How a nanobody fits one face of UreD

The target is the urease accessory protein UreD from Xanthomonadales, possibly a single domain of it, a protein that helps assemble the nickel enzyme urease. Its sequence: MIESDAAEARSAHAAGAPGPPPWHASLQLRLGRDGQSCTRLVHNHHRGPLRVQRVLYPEGPDLAHVLLLHPPGGIAGGDQKVAAGACLEWLPQEAILFDGADASQHMQIDLDATATLFGWDIVQLGRIAAGEQWLRGRWRQRLLLRRDGRERWREVADLTATDRLRDSPLGLGGHPVMATAWAAAPSMPAQQAELVEALRERATQFALPCGISWLPAPTELLLIRALGPSGELVRALLEGLWDALRPTLIGRDAHRPRIWDT
The binder is a nanobody, and the parent sequence at the outset is: QVQLQESGGGLVQAGGSLRLSCAASGSTGGFIFMGWYRQAPGKQREFVAISIGLIMALAGSVKGRFTISRDNAKNTVYLQMNSLEPEDTAVYYCNVNAGAKDYWGQGTQVTVSA

Here is the predicted structure of the unmutated complex.
Amino acid sequence: MIESDAAEARSAHAAGAPGPPPWHASLQLRLGRDGQSCTRLVHNHHRGPLRVQRVLYPEGPDLAHVLLLHPPGGIAGGDQKVAAGACLEWLPQEAILFDGADASQHMQIDLDATATLFGWDIVQLGRIAAGEQWLRGRWRQRLLLRRDGRERWREVADLTATDRLRDSPLGLGGHPVMATAWAAAPSMPAQQAELVEALRERATQFALPCGISWLPAPTELLLIRALGPSGELVRALLEGLWDALRPTLIGRDAHRPRIWDT
Amino acid sequence: QVQLQESGGGLVQAGGSLRLSCAASGSTGGFIFMGWYRQAPGKQREFVAISIGLIMALAGSVKGRFTISRDNAKNTVYLQMNSLEPEDTAVYYCNVNAGAKDYWGQGTQVTVSA
């Protein structure tokens, strides 16, 4: 079991600015196993609107699905600790950046030596279904992944709405939706080549730009990046990869939570 | 088909700096991952740095010393290597992922003498 410290929210934005007022949120989660090999949410603390909606065990006691309420825009932070033998699937819905939004996201995930993670982050630039484009604003992201106290992966992103990276082939290629997914498990180094090939084959069924790579020791991380025209299509791709990945990661077939259908 | 042009390796004394570059060209509509790996003699290839569209990522072992950057107009990614140590001696490979395939450069030797 790994304990987490509270993440401190960033300072509030200047008073009187046009548009929605800034908000701050933080979320602290610990997942551990009891003596019966049951994965449980053993610590759940939030500040502001980013919070756990519920914890579900649709596939038995070894795996918890943590469902989140995620507000649009603002500053969000989170610390997740995953204890020995526990498995976290972090599968939030799309974060939609409204036009004019300034958003910052911070996540730290601490894995014990034998813990398993699969997670994703889907960001949609603008309320696309409403015909909105994201023409003003800034999006910043930091993610820190540690295993057994050692840093394994760090992401930093900083995008202004006018940045030419949005149209660049090295950036978003004109796509308004981007996603990154991560998988890490003790079993993966031995199986990574076969797994990457299987995931690449599965990804061809979705007709979206998608890259899948294994980052070898000491990082030991499966990395997935997808781009697309809508959050729905990108999420469908990630769900398809999740279906293919879970038997290898945790020995289970994927089972869509019913709440995704509501 | 993707073609990669690497440059910038060489011999440098400990504490010194080098800048590697990798220019990618090809027929398709984008590069999903573009970055750097290295392989020291007798060791497995390891991740160093990667550009993932908007996201820049570095291996923990080079944090604070290496920086990845890019020039979008030239489809080029750079690895700035500062405070080099003898342990950084390796062949550095550019890697580009353009969907279902990885493409690898020929590699460039970096040698850091004590």

Both chains are numbered sequentially as shown, not by an antibody scheme. Structures and outcomes alike are computed, not measured: a structure prediction model's rating of the interface stands in for each change's effect. Whether any of these designs really binds is unknown.

The site on the target is mostly strands. W139, L159 and M178 join L165 and L172 in a greasy patch; W153 offers a broad aromatic surface; G211, I212 and L223 form another nonpolar stretch. Charges lie among them: E151, R154, E155, R200 and R225. Loops at S168 to L172 and P216 to T219 border the site. The binder meets it with all three CDR loops and some framework residues. Throughout, the parent sequence means the best design so far.

1. Q: What happens when CDR1 takes two changes, G29T and F33P, the second swapping an aromatic ring for a small, rigid proline? A: The mutant is computed to be strongly unfavorable, and the parent sequence stays. In the parent, F33 lies against target residues G211, I212, S213, L223, I224 and R225, while G29 has no steady contact. In the mutant, the model finds no placement it trusts. Loss of the F33 ring is a likely cause, but the two changes are not separated.

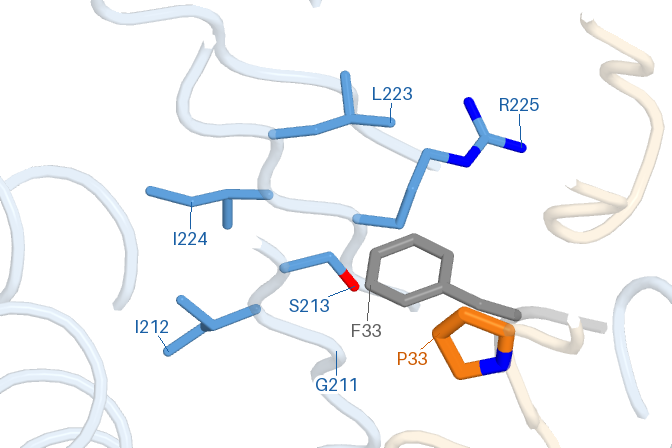
Close-up of F33P, old side chain gray and new one orange, with target residues G211, I212, S213, L223, I224 and R225 in blue. These views use one predicted model apiece and draw its polar contacts as dashes; the text counts only contacts that most of the models share.

2. Q: Can CDR2 use more aromatic surface, through G53F and A57F? A: Computed to be unfavorable, this mutant is set aside. G53 only grazes the target's L170, G171 and R225; F53 reaches W139, L165, G171, L172, M178 and R225. F57 stays on W153, as A57 did. Yet the neighboring L54 loses L172 and M178, though it gains A157. Perhaps the added bulk crowds L54, so that new contact comes at the expense of old.

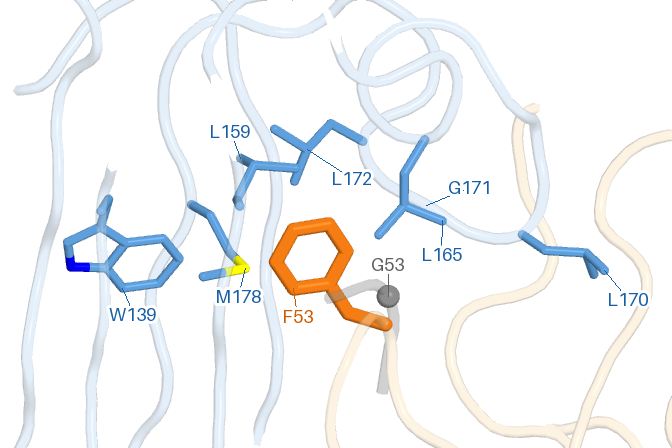
Close-up of G53F with target residues W139, L159, L165, L170, G171, L172 and M178.

3. Q: What if position 53 takes a ring with a hydroxyl, G53Y, alongside M56L, also in CDR2? A: Again the result is computed to be unfavorable, and neither change is kept. Y53 now touches the target's G171, L172, R225 and L227. L56 keeps the backbone-to-backbone hydrogen bond that M56 makes with V156, and binder N97 even gains a hydrogen bond to the backbone of I212. These contacts do not explain the drop, nor show which change causes it.

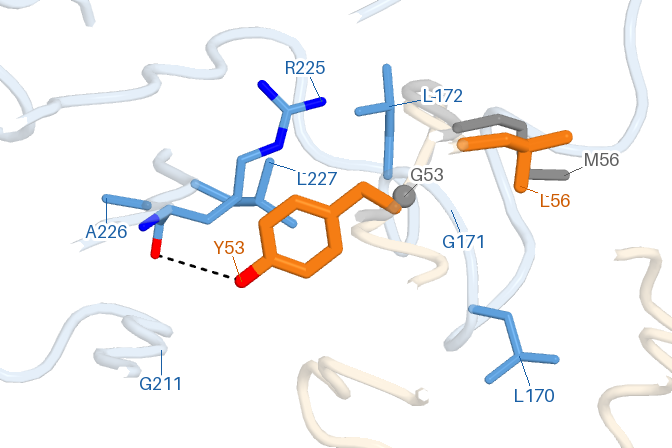
Close-up of G53Y and M56L with target residues L170, G171, L172, G211, R225, A226 and L227.

4. Q: How does the CDR2 tip respond to L54R, a single change from a greasy side chain to a long, positive one? A: The mutant is computed to be strongly unfavorable, so L54 remains. In the parent sequence, L54 nestles among the target's W139, L159, L165, L172 and M178. With R54 the model no longer settles on a trustworthy pose. A charge probably suits those nonpolar neighbors badly.

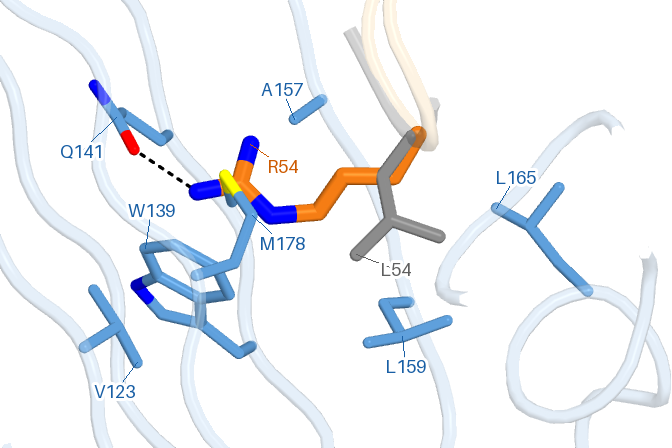
Close-up of L54R with target residues V123, W139, Q141, A157, L159, L165 and M178.

5. Q: What follows from I32S in CDR1 together with G53A in CDR2, one side chain made small and polar, the other given a methyl group? A: This pair is computed to be unfavorable and is not carried forward. I32 covers the target's P209, C210, G211 and R225; S32 holds nothing steadily. A53 rests on G171, binder I55 gains R225, and N97 gains a hydrogen bond to the backbone of I212. Lost nonpolar cover at position 32 may outweigh these gains, although the pair leaves that untested.

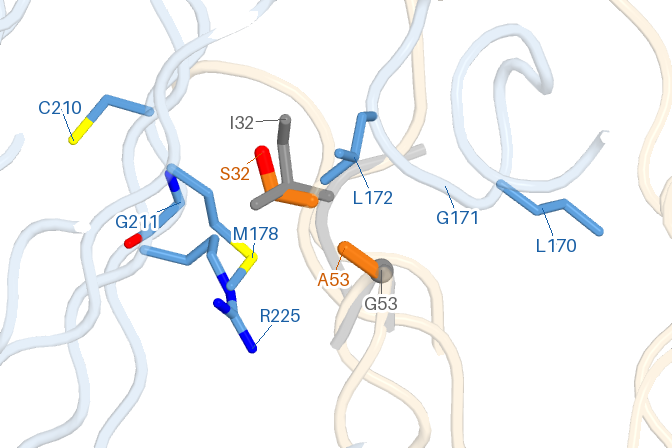
Close-up of I32S and G53A with target residues L170, G171, L172, M178, C210, G211 and R225.

6. Q: Does a small hydroxyl help at position 53, with G53S as the only change? A: It is computed to be neutral, and the parent sequence keeps G53. S53 gains hydrogen bonds to the backbone of target G171 and to R225, where G53 merely brushed past. Meanwhile, binder I52 loses its contact with L223. The gain and the loss may roughly cancel.

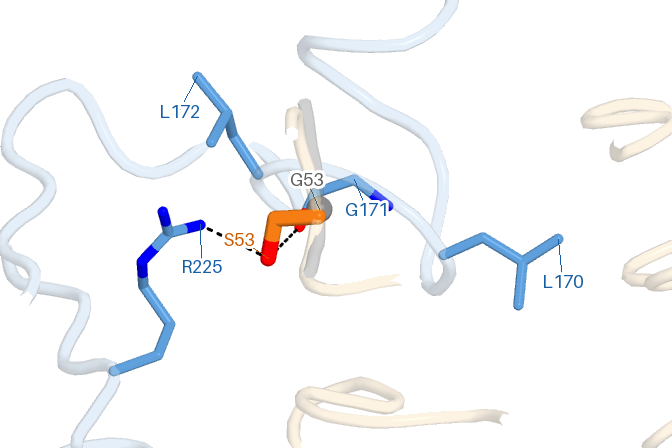
Close-up of G53S with target residues L170, G171, L172 and R225.

7. Q: In CDR3, what does A100T do, adding a little size and a hydroxyl? A: Nothing much: the mutant is computed to be neutral and is not adopted. A100 lightly touches the target's R200, whereas T100 sits against T204. One slight contact replaces another, which fits the flat result.

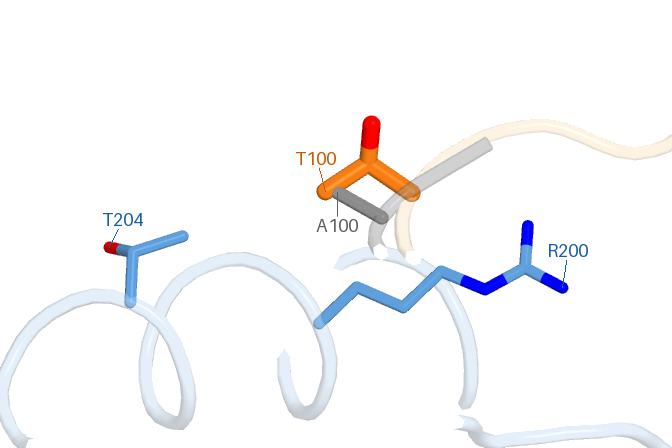
Close-up of A100T with target residues R200 and T204.

8. Q: What if CDR2 gains a positive charge through I50R while CDR3 loses a negative one through D102Y? A: Computed to be strongly unfavorable, the mutant is dropped. The parent's I50 lies on the target's W153, and D102 forms a salt bridge with R200. The model offers no reliable pose for the mutant. Losing either the nonpolar contact or the charge pair could hurt, and this trial cannot divide the blame.

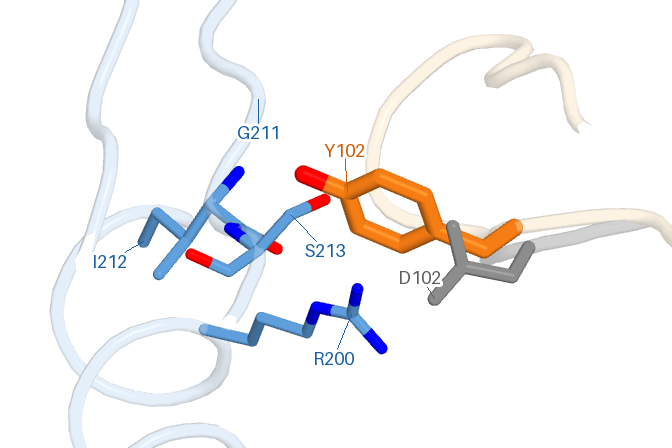
Close-up of D102Y, laid onto the earlier design's pose, with target residues R200, G211, I212 and S213.

9. Q: Position 33 in CDR1 now receives a flexible, positive side chain, F33K, on its own. How does it fare? A: It is computed to be unfavorable, and F33 stays. The ring's broad contact with G211, I212, S213, L223, I224 and R225 shrinks to a light touch on S213. Binder I32 also loses C210 and I52 loses W153, while I50 gains L215. Lysine likely cannot replace the nonpolar surface of phenylalanine, and its charge matches that of the nearby target residue R225.

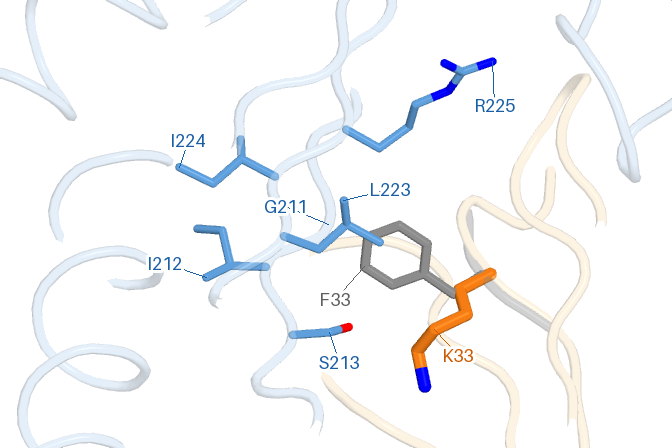
Close-up of F33K with target residues G211, I212, S213, L223, I224 and R225.

10. Q: What do two near-lookalikes do, I55V in CDR2 and D102N in CDR3? A: Small as they seem, together they are computed to be strongly unfavorable, and the parent sequence is unchanged. V55 still rests on the target's E155, as I55 did. N102 has no charge, and the salt bridge of D102 with R200 fades to a light touch. That loss is the visible difference, though the trial does not isolate it.

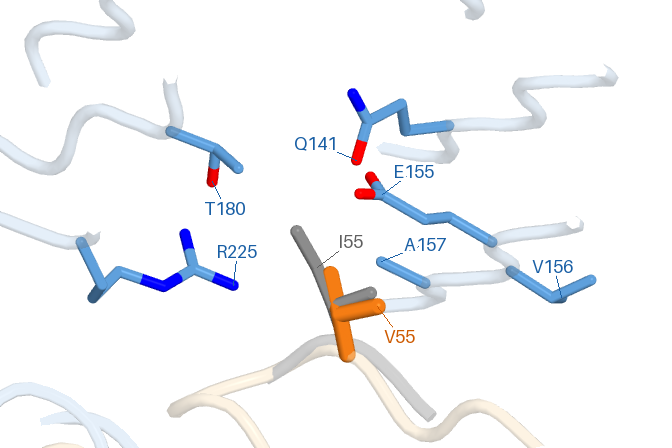
Close-up of I55V with target residues Q141, E155, V156, A157, T180 and R225.

11. Q: Suppose position 102 keeps its negative charge on a longer side chain, D102E, and CDR2 takes M56L. What then? A: The mutant is computed to be favorable and becomes the parent sequence, carrying L56 and E102. E102 keeps the salt bridge with target R200, lies against it as well, and adds a hydrogen bond to S213. N97 gains hydrogen bonds to S213 and to the backbone of I212. L56 retains the backbone bond with V156. The longer acid's extra reach may help, but the two changes share the credit.

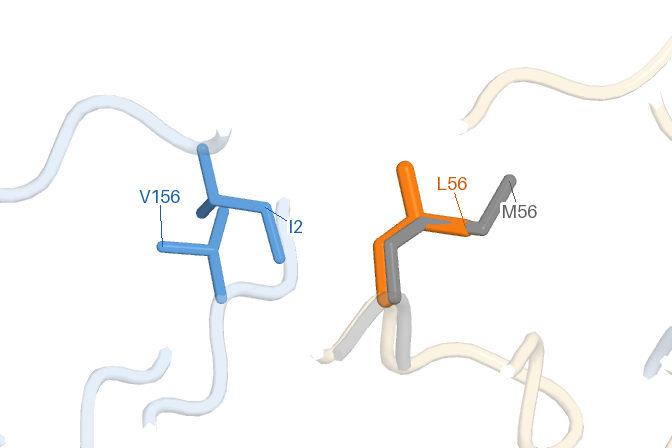
Close-up of M56L with target residues I2 and V156.

12. Q: Next door in CDR3, can G99R put a long, positive side chain to use? A: No; it is computed to be unfavorable, and G99 stays. R99 only skims the target's C210. Binder A100 gains R200 and a backbone-to-backbone hydrogen bond with C210, but E102 loses its hydrogen bond to S213. A positive charge has little to gain near the target's own R200, which may be part of the reason.

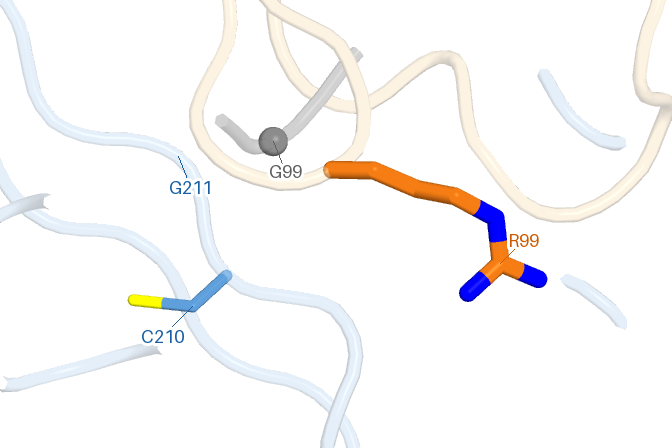
Close-up of G99R with target residues C210 and G211.

13. Q: How sensitive is CDR2 to subtle nonpolar swaps, L54V with L56M, the latter restoring the original residue? A: Barely: the pair is computed to be neutral, and L54 and L56 are kept. V54 still meets W139, L159, L165, L172 and M178 on the target, and M56 keeps the backbone bond with V156. Only binder N72's contact with L165 disappears. Similar nonpolar character probably explains the tolerance.

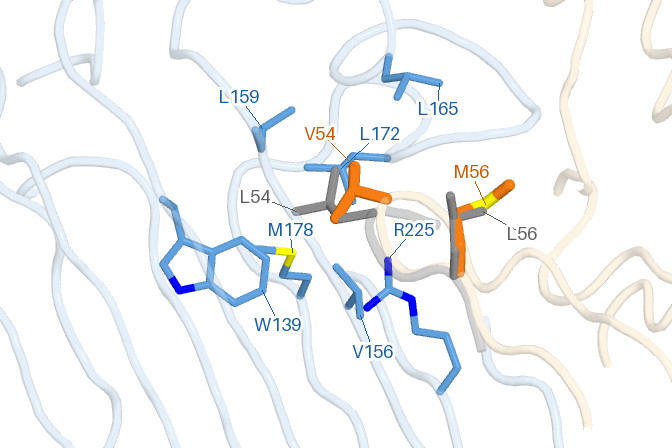
Close-up of L54V and L56M with target residues W139, V156, L159, L165, L172, M178 and R225.

14. Q: What if CDR2 takes a ring at S51F and a positive charge at I52R? A: The mutant is computed to be unfavorable, and the parent sequence holds. I52 lies on the target's W153, L223 and R225 and has a backbone hydrogen bond to R225. R52 gains a salt bridge with E155 and a hydrogen bond to T180, but leaves W153. F51 rests on L170, while F31 loses P169 and F47 loses L215. The new charge pair perhaps does not repay the lost nonpolar contact, though F51 may contribute too.

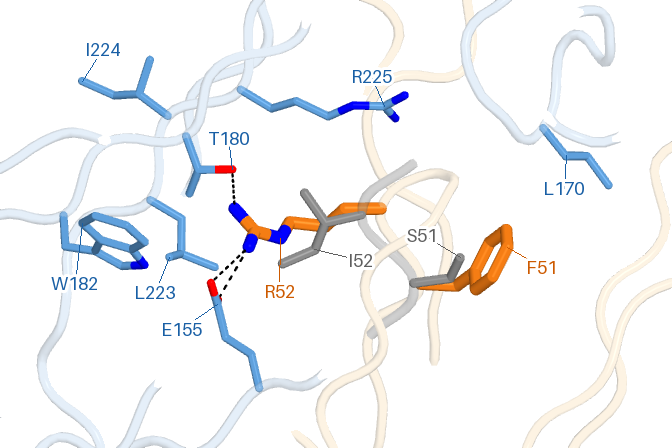
Close-up of I52R and S51F with target residues E155, L170, T180, W182, L223, I224 and R225.

15. Q: And if position 52 takes a ring instead, I52F, with A98T in CDR3? A: This pair is computed to be favorable, and both changes enter the parent sequence. F52 keeps W153, L223 and R225 on the target and adds E155 and T180. Neither A98 nor T98 has a steady contact. Elsewhere, Y37 gains a hydrogen bond to S213 as N97 and E102 lose theirs. A larger aromatic surface beside W153 is a plausible source of the gain, but the pair was not split.

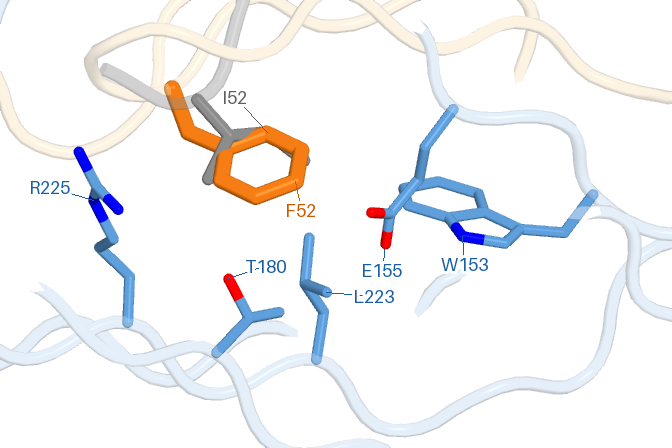
Close-up of I52F with target residues W153, E155, T180, L223 and R225.

16. Q: At the far end of CDR2, what does L58D do, trading a greasy side chain for a negative one? A: Alone, it is computed to be favorable, and D58 is carried forward. L58 holds target R154 through a backbone-to-backbone hydrogen bond; D58 keeps that bond and adds a salt bridge. Framework F47 also gains P216 and a backbone bond with A217, though Y37 loses its hydrogen bond to S213. Opposite charges meeting at R154 offer the simplest explanation.

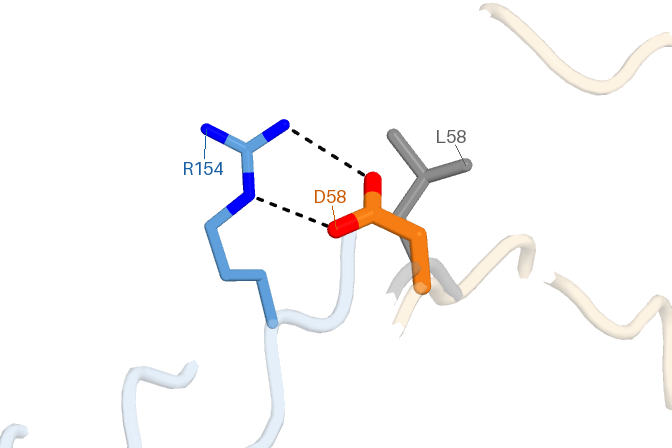
Close-up of L58D with target residue R154.

The overall best design therefore carries I52F, M56L, L58D, A98T and D102E, and is computed to be strongly favorable against the starting design: QVQLQESGGGLVQAGGSLRLSCAASGSTGGFIFMGWYRQAPGKQREFVAISFGLILADAGSVKGRFTISRDNAKNTVYLQMNSLEPEDTAVYYCNVNTGAKEYWGQGTQVTVSA

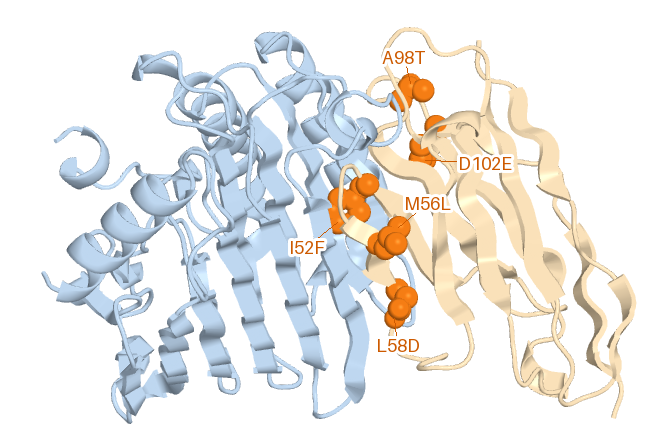
The whole final complex, target pale blue and binder pale orange, with the side chains that differ from the start shown as orange spheres.

What does this target want from a binder? The predictions favor an aromatic ring at binder position 33, against G211 to S213 and L223 to R225; neither proline nor lysine serves there. Position 54 needs a nonpolar side chain among W139, L159, L165, L172 and M178: leucine and valine both pass, arginine does not. Position 52 seems to prefer a nonpolar, ideally aromatic, side chain on W153, and position 32 probably a nonpolar one, though those changes came in pairs. Acids suit the target's arginines: aspartate at 58 for R154, with clear support, and an acid at 102 for R200, perhaps best as glutamate, though no trial isolates it. Position 53 sees no gain from anything tried, and large rings there are best avoided. So are positive charges set against the greasy patches or near R200. More contact alone is no guide: the predictions reward side chains that match their neighbors without disturbing the contacts already made.